# Designing a nanobody against a Sulfolobaceae esterase

Our target is an esterase from Sulfolobaceae.

Target sequence: MQNLEYVFEDVVRIYDTDAQGIAHYAAYYRFFTNTIEKFFNEKVGIPYPNVNEELWFVMVESHAVYHKPVKLGDRLTVLLSVKLLSKKVIRFDLKILNKGDLTTEGYLIQVAINPKIWKSVEIPKEILDKLSLT

Starting nanobody, numbered sequentially along the chain: QVQLQESGGGLVQAGGSLRLSCAASGNISSYMLLGWYRQAPGKEREFVAGIVRDVTEYADSVKGRFTISRDNAKNTVYLQMNSLKPEDTAVYYCAAKDFRRKTDYWGQGTQVTVSS

A model of the two together, with the target as the first chain:
């Protein structure tokens, strides 16, 4: 299965940090999700996570491992790799670099859902073509 | 397998400039970090600057003075070092880091000496 890769730059902001000035664990999901949103908007050119009235991407699993903290003002390089697990399921793998170090790695797993009937569906070929995952 | 070769080091007076080059060969992906690290005598190797595709990052101590750039056609990474200080004296290493395979490749290093 072919992986599509994307790189994004983010910055740790005051609302990402706890009372100690260090990014709290929930902030890393902002970095993950912001990267995925930019990938869809800038590289793929389709709306995300609500692609259209018959197709939503719905998260069903997430995981993160925190190796090193990041702090207010740090510039982060976020690496994204995207692959199909099945005709219905996309996996997003994310790694966050800060000052040349891998600080965090994680993944999000999302299922293609038709929201009108709330059932999983195969990702349409036209969407797969835009993602370059065929 | 990746091979890296640095050049451009030398002796320079404080306030001066140097440009380091790192020629890369082998299977370089755009998803790898290409970067510069340095090690002064008695100290640990530290990050200086890195680039992944077009995204750059700098250590706080060199921000505003050093610029990393990449020539994709020549498969070469550059470090432009301006306003050099004696504290910048170190062996500078080029690195390619593959976070997918968790494999790092290093050059042999080039000495930069900044005299006061």
């Amino acid at each position: 299965m072919q992986n599509l890769e994307y790189v994004f730059e983010d910055v740790v902001r005051i609302y990402d940090t706890d009372a100690q000035g260090i990014a709290h664990y929930a902030a890393y999901y902002r970095f993950f999700t912001n990267t995925i949103e930019k990938f869809f908007n800038e590289k793929v050119g389709i709306p995300y996570p609500n692609v259209n009235e018959e197709l939503w991407f719905v998260m069903v699993e997430s995981h993160a491992v925190y190796h090193k903290p990041v702090k207010l003002g740090d510039r982060l390089t976020v690496l994204l790799s995207v692959k199909l697990l099945s005709k219905k399921v996309i996996r997003f793998d994310l790694k966050i670099l800060n000052k040349g170090d891998l600080t965090t790695e994680g993944y999000l797993i999302q299922v293609a859902i038709n929201p009108k009937i709330w059932k999983s569906v195969e990702i349409p070929k036209e969407i797969l073509d835009k993602l370059s995952l065929t | 397998q990746v091979q890296l070769q640095e050049s451009g080091g030398g002796l320079v007076q404080a306030g001066g400039s140097l440009r380091l080059s790192c020629a890369a060969s082998g299977n370089i992906s755009s998803y790898m970090l290409l970067g510069w690290y340095r090690q002064a005598p008695g100290k640990e190797r530290e990050f200086v600057a890195g680039i992944v595709r077009d995204v750059t990052e700098y250590a706080d101590s060199v921000k505003g003075r050093f610029t990393i750039s990449r020539d994709n056609a020549k498969n070469t990474v550059y470090l432009q070092m301006n306003s050099l200080k004696p504290e910048d004296t170190a062996v500078y290493y080029c690195a390619a880091k593959d976070f997918r395979r968790k494999t790092d490749y290093w050059g042999q290093g080039t000495q930069v000496t900044v005299s006061s």

The structures and binding effects that follow all come from computation, not measurement.

## CDR1 and CDR2 near the target's first strand

We begin with Y31D in CDR1, replacing a tyrosine that rests against target E5, L79 and L80. The variant is predicted to bind worse, so we keep the starting design. The model cannot place it reliably, perhaps because aspartate gives up the ring's packing and brings negative charge near target E5.

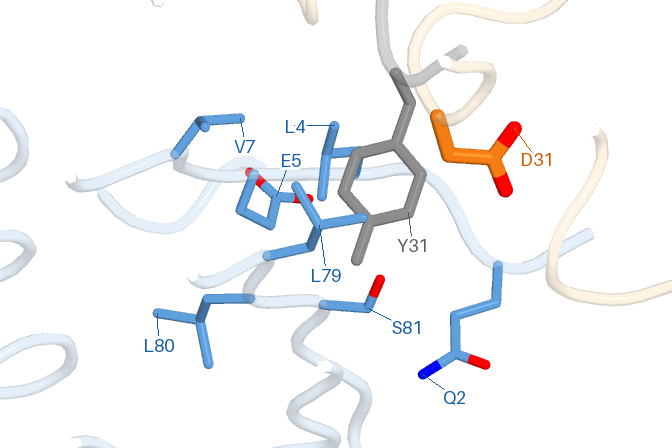
Y31D, with the old side chain in gray, the new one in orange, and target residues including E5, L79 and L80 in blue. Dashes in these pictures mark polar contacts in a single prediction; the discussion ignores those that don't recur across predictions.

Next comes R53Q in CDR2. The arginine hydrogen-bonds to the backbone of target E5, touches V7 and sits near the positive K43. Predicted binding is stronger, making this the best design so far. Glutamine retains the contact with target V7, though the hydrogen bond goes, as does a salt bridge from binder D60 to target K99. Relief of charge repulsion may outweigh those losses.

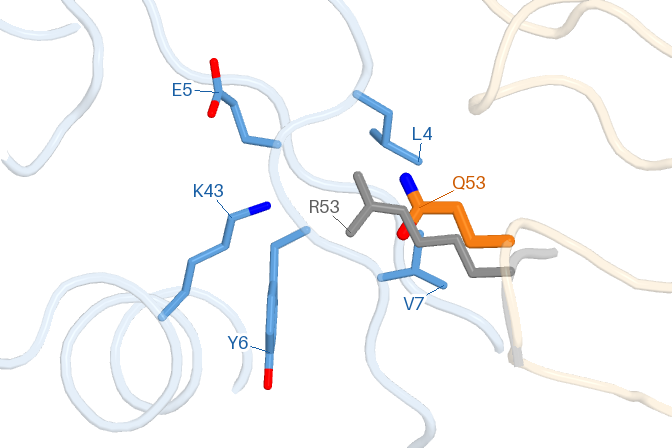
R53Q beside target E5, V7 and K43.

## The loops around target L97, V7 and E105

Now take S30L/F99Q/R100E. Binder S30 has no regular partner, F99 lies against target L97 and L102, and binder R100 hydrogen-bonds to target S81. By the model, this variant is less likely to bind. No dependable pose emerges. Removing a ring from two leucines could be costly, but we cannot separate the three swaps.

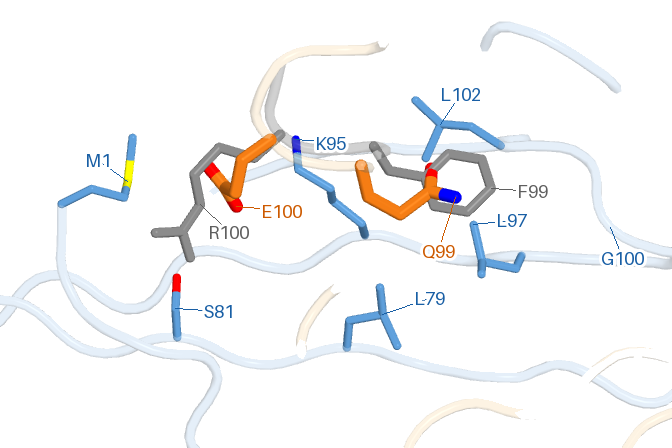
F99Q and R100E near target S81, L97 and L102.

S30G/L33K/T56V changes residues with little direct contact: binder S30 has no steady partner, L33 grazes target L97 and G100, and binder T56 brushes target E9. Predicted binding is far weaker, and the nanobody's placement becomes uncertain. One possibility is that the lysine puts a charge where hydrophobic surfaces need to meet.

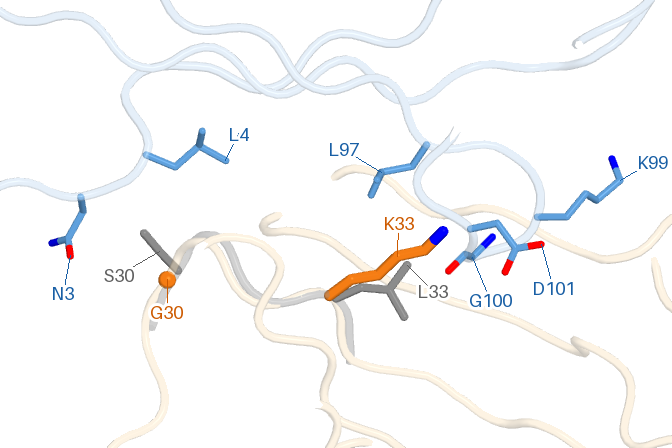
L33K and S30G, laid onto the earlier design's pose, near target L4, L97 and G100.

What about F99W alone, enlarging the ring that meets target L97 and L102? It is predicted to bind far worse. We have no trustworthy contacts to inspect, but being aromatic is evidently not enough here; the ring's size or shape probably matters.

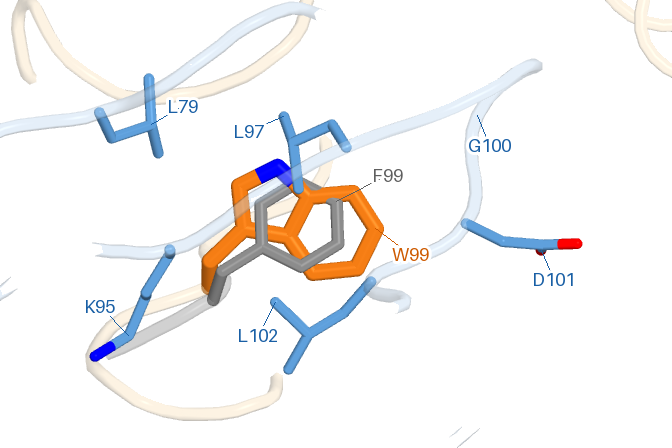
F99W among target L79, L97 and L102.

Back in CDR2, Q53Y replaces the glutamine touching target V7. The model makes this variant much less likely to bind and cannot settle on a pose. A bulky, rigid ring may fit poorly beside this target strand.

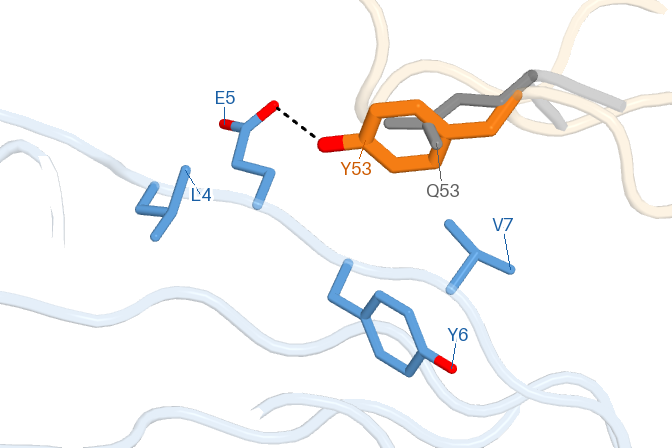
Q53Y alongside target L4, E5, Y6 and V7.

In CDR3, K102Y replaces a lysine that forms a salt bridge with target E105. The nanobody is predicted to bind better, and we carry the swap forward. Tyrosine hydrogen-bonds to target K95 and E105 while lying against target L102 and E105. A ring tipped with a hydroxyl seems to suit this mix of charged and hydrophobic surface.

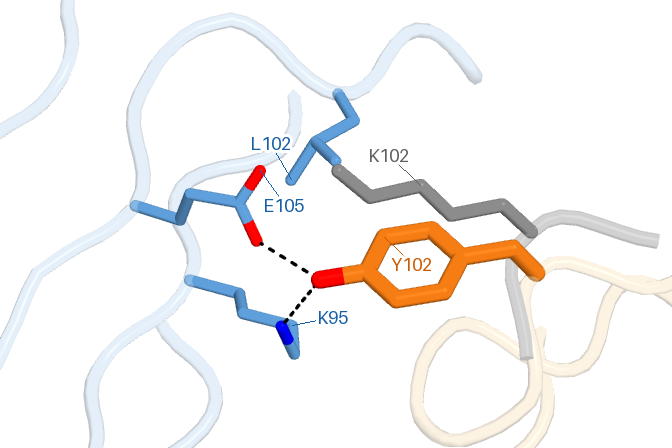
K102Y with target K95, L102 and E105.

The next trial is Y31E/L33K/T56I. Binder Y31 contacts target E5, L79 and L80; the leucine skims target L97 and G100, and the threonine skims target E9 and R75. Predicted binding is much weaker, with no reliable pose. Both variants containing L33K have now fared badly, which makes it a suspect, although neither isolates it.

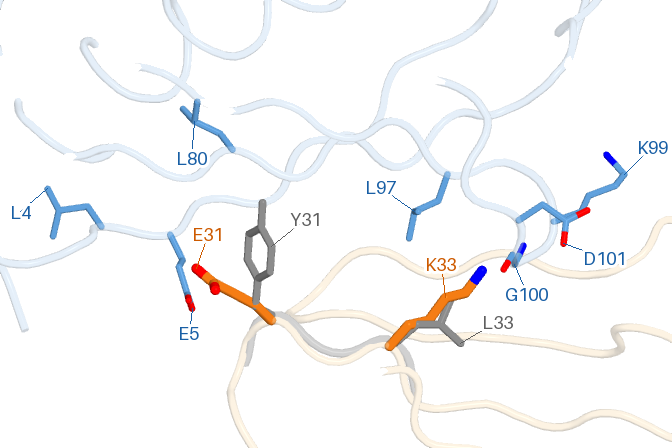
Y31E and L33K, laid onto the earlier design's pose, near target E5, L80, L97 and G100.

Y102L exchanges the tyrosine that hydrogen-bonds to target K95 and E105 for leucine. This is predicted to bind worse, so tyrosine stays. The leucine only grazes target L102 and makes neither bond, suggesting that this position benefits from reach and a polar tip.

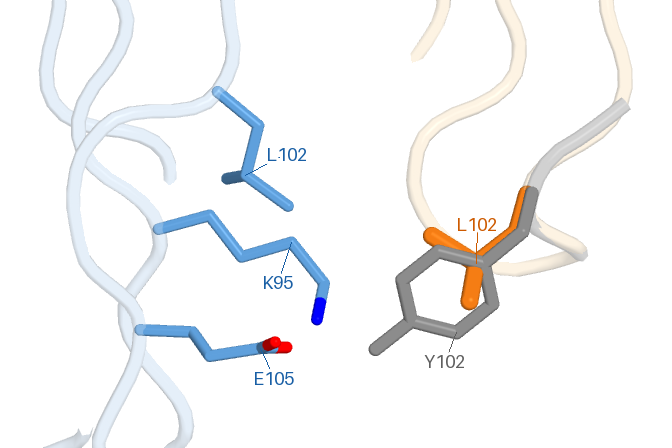
Y102L facing target K95, L102 and E105.

## Around the target's N-terminal loop

Consider I28V/V52I/R100L. Binder I28 has no lasting contact, V52 touches target V7 and T77, and binder R100 now forms a salt bridge with target E5. Together the swaps give stronger predicted binding, and this becomes the best design so far.

Binder V28 remains unengaged, I52 meets target L4 and L79, and binder L100 just reaches target Q2. Binder Y31 trades target E5 for L4 and a hydrogen bond to S81, while binder F99 loses contact with target L79 but gains a backbone hydrogen bond to K95. New hydrophobic packing around target L4 may explain the gain, though no single swap can take the credit.

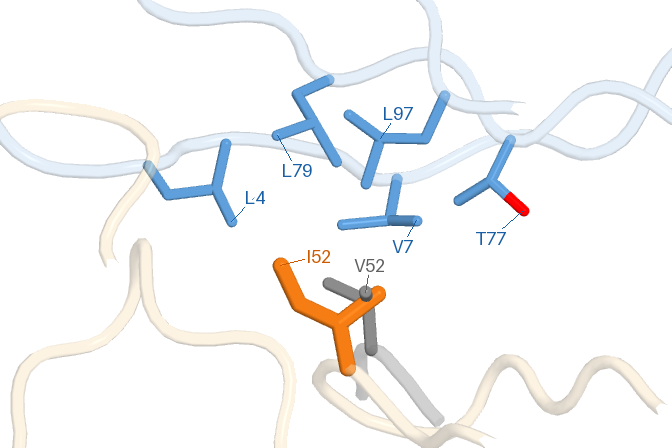
V52I among target L4, V7, T77 and L79.

Then we have S30R/Y31D/T103K. Binder S30 brushes target L4, the tyrosine touches target L4, L79 and K95 and bonds to S81, and binder T103 has no regular partner. By the model, the variant is more likely to bind, so all three swaps stay.

Binder D31 touches target L4 and hydrogen-bonds to its backbone, while neither new positive residue makes steady contact. Binder F99 regains target L79, and binder L100 settles against target N3 and L4. Some contacts go, including a salt bridge from binder K97 to target D101. Remember that Y31D alone was unfavorable in the starting design. Its effect may depend on the changed surroundings, or its companions may compensate for it.

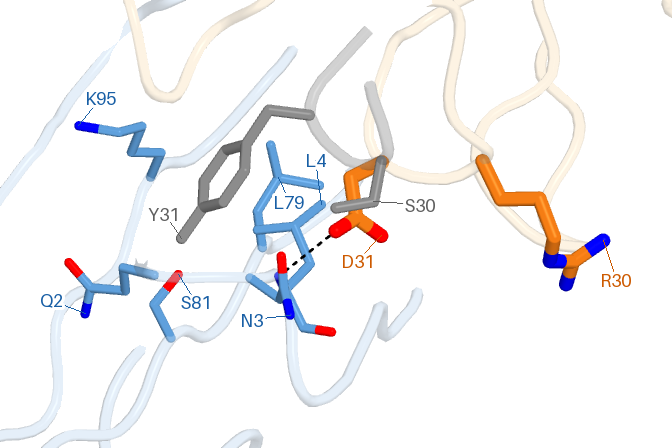
Y31D and S30R near target N3, L4, L79 and S81.

Y58F/F99W/L100S comes next. Binder Y58 lightly touches target K99, the phenylalanine covers target L79, L97 and L102, and the leucine lies along target Q2, N3 and L4. This combination is predicted to bind far worse.

Tryptophan reaches the same three leucines plus target G100, but binder F58 and S100 hold no steady contacts. Binder K97 also loses its hydrogen bond to the target G100 backbone, and binder Y102 its packing against target E105. The larger ring may disturb its neighbors while serine leaves the target's N-terminal loop uncovered.

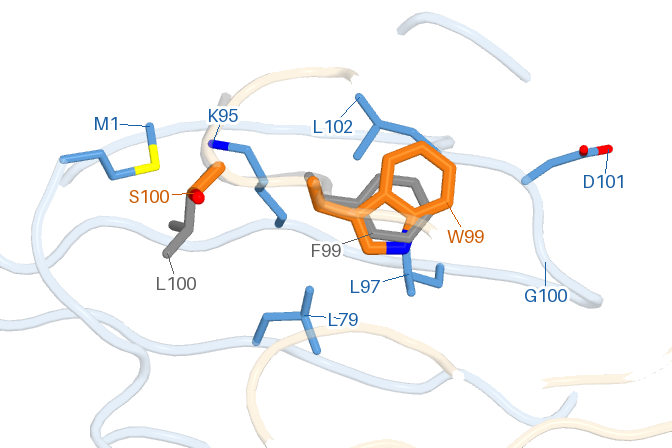
F99W and L100S near target L79, L97, G100 and L102.

Q53E puts a charge where glutamine now hydrogen-bonds to the target L4 backbone and touches V7. Predicted binding is weaker. Glutamate keeps the V7 contact but loses the bond, and binder L100 trades target N3 for K95. A likely reason is that glutamine's amide can donate a hydrogen bond to a backbone carbonyl, which a carboxylate cannot.

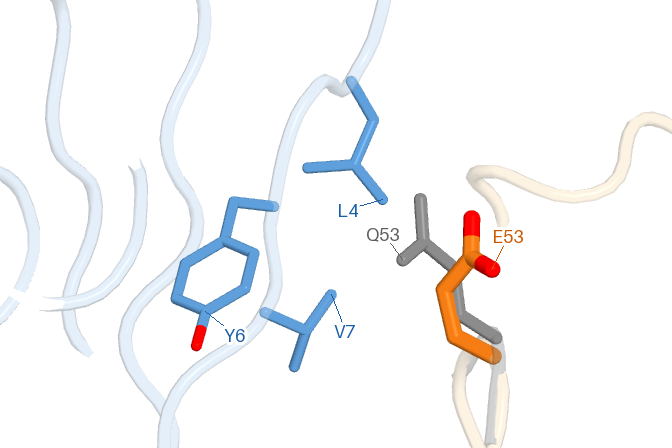
Q53E next to target L4, Y6 and V7.

## The target's G100 turn and the binder's CDR3

In L33Q/E57W/F99T, the outgoing leucine grazes target G100, the glutamate rests against target N98 and K99 and bonds to the K99 backbone, and the phenylalanine covers the three target leucines. The model finds this variant far less likely to bind and offers no convincing pose. Disturbing the turn and the hydrophobic patch together probably removes too much support.

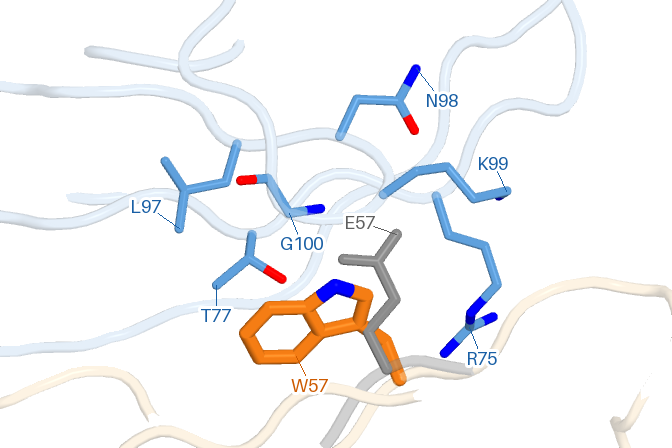
E57W, laid onto the earlier design's pose, beside target N98, K99 and G100.

With L33M/K97Y/L100Q, we change the leucine grazing target G100, the lysine bonded to that glycine's backbone, and the leucine along target Q2, N3 and L4. Predicted binding is far weaker.

There are new contacts: binder M33 presses against target G100, binder E57 bonds to its backbone, binder Q100 bonds to target S81, and binder Y102 touches target L102. Binder Y97, however, finds no steady partner. The additions apparently fail to replace the lysine's bond and the N-terminal packing.

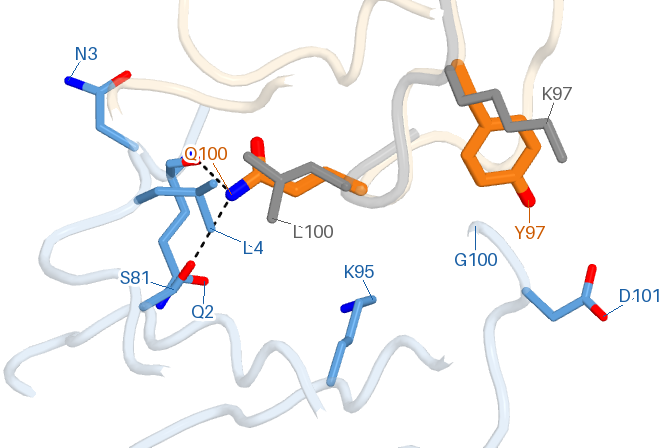
L100Q and K97Y near target L4, S81 and G100.

Now I52V/F99N/R101M. The isoleucine contacts target L4 and L79, the phenylalanine spans target L79, L97 and L102, and the arginine brushes target M1 and Q2. The result is predicted to bind much worse. Valine touches target V7 and L79, asparagine makes only a backbone hydrogen bond to target K95, and methionine has no lasting contact. Although binder Y102 picks up target L102, uncovering the leucine patch is a plausible cause.

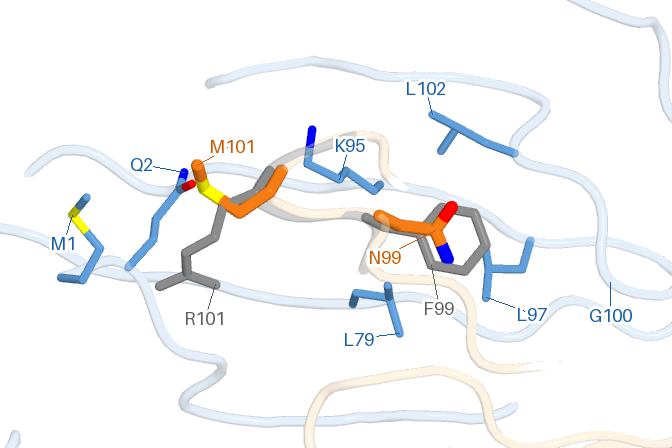
F99N and R101M near target M1, Q2, L79, L97 and L102.

L100P places proline where leucine runs along target Q2, N3 and L4. By the model, it is less likely to bind, so leucine stays. Proline reaches only target L4; its shorter reach and constrained backbone may both contribute.

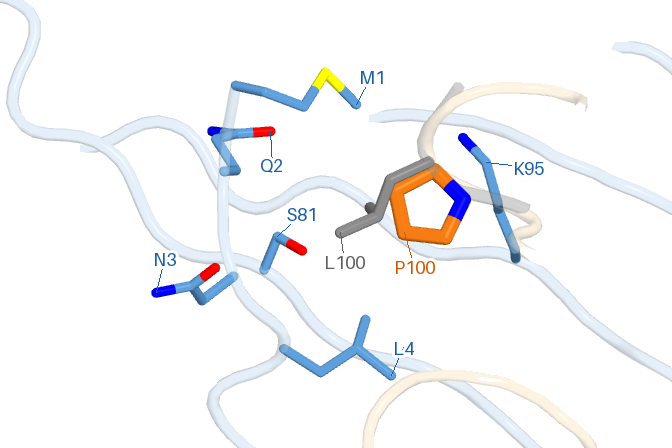
L100P beside target Q2, N3 and L4.

## The whole interface

The best design overall carries I28V/S30R/Y31D/V52I/R53Q/R100L/K102Y/T103K. It is predicted to bind far better than the start, with a confidently modelled interface.

Final sequence: QVQLQESGGGLVQAGGSLRLSCAASGNVSRDMLLGWYRQAPGKEREFVAGIIQDVTEYADSVKGRFTISRDNAKNTVYLQMNSLKPEDTAVYYCAAKDFLRYKDYWGQGTQVTVSS

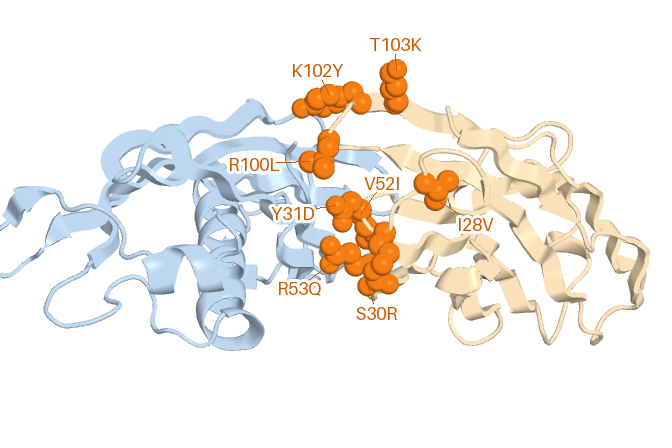
The final complex, with the target pale blue, the binder pale orange and side chains that differ from the start as orange spheres.

So what does this target want? The predictions favor phenylalanine at binder position 99, over target L79, L97 and L102. They also favor aliphatic side chains around target L4, supplied by binder I52 and L100.

Around that hydrophobic center, they favor well-placed hydrogen bonds: binder Q53 to the target L4 backbone, and binder Y102 to target K95 and E105. Binder E57 and K97 hold the backbone of the target's K99–G100 turn, with binder F47 alongside, though none of these is tested alone. Binder D31 also bonds to the target L4 backbone, but appears in an improved design only with other swaps.

The predictions argue against arginine, glutamate or tyrosine at binder position 53, proline at 100 and leucine at 102. Every variant replacing binder F99 fares worse, even with tryptophan, as does every combination replacing binder L33, so both are best left in place.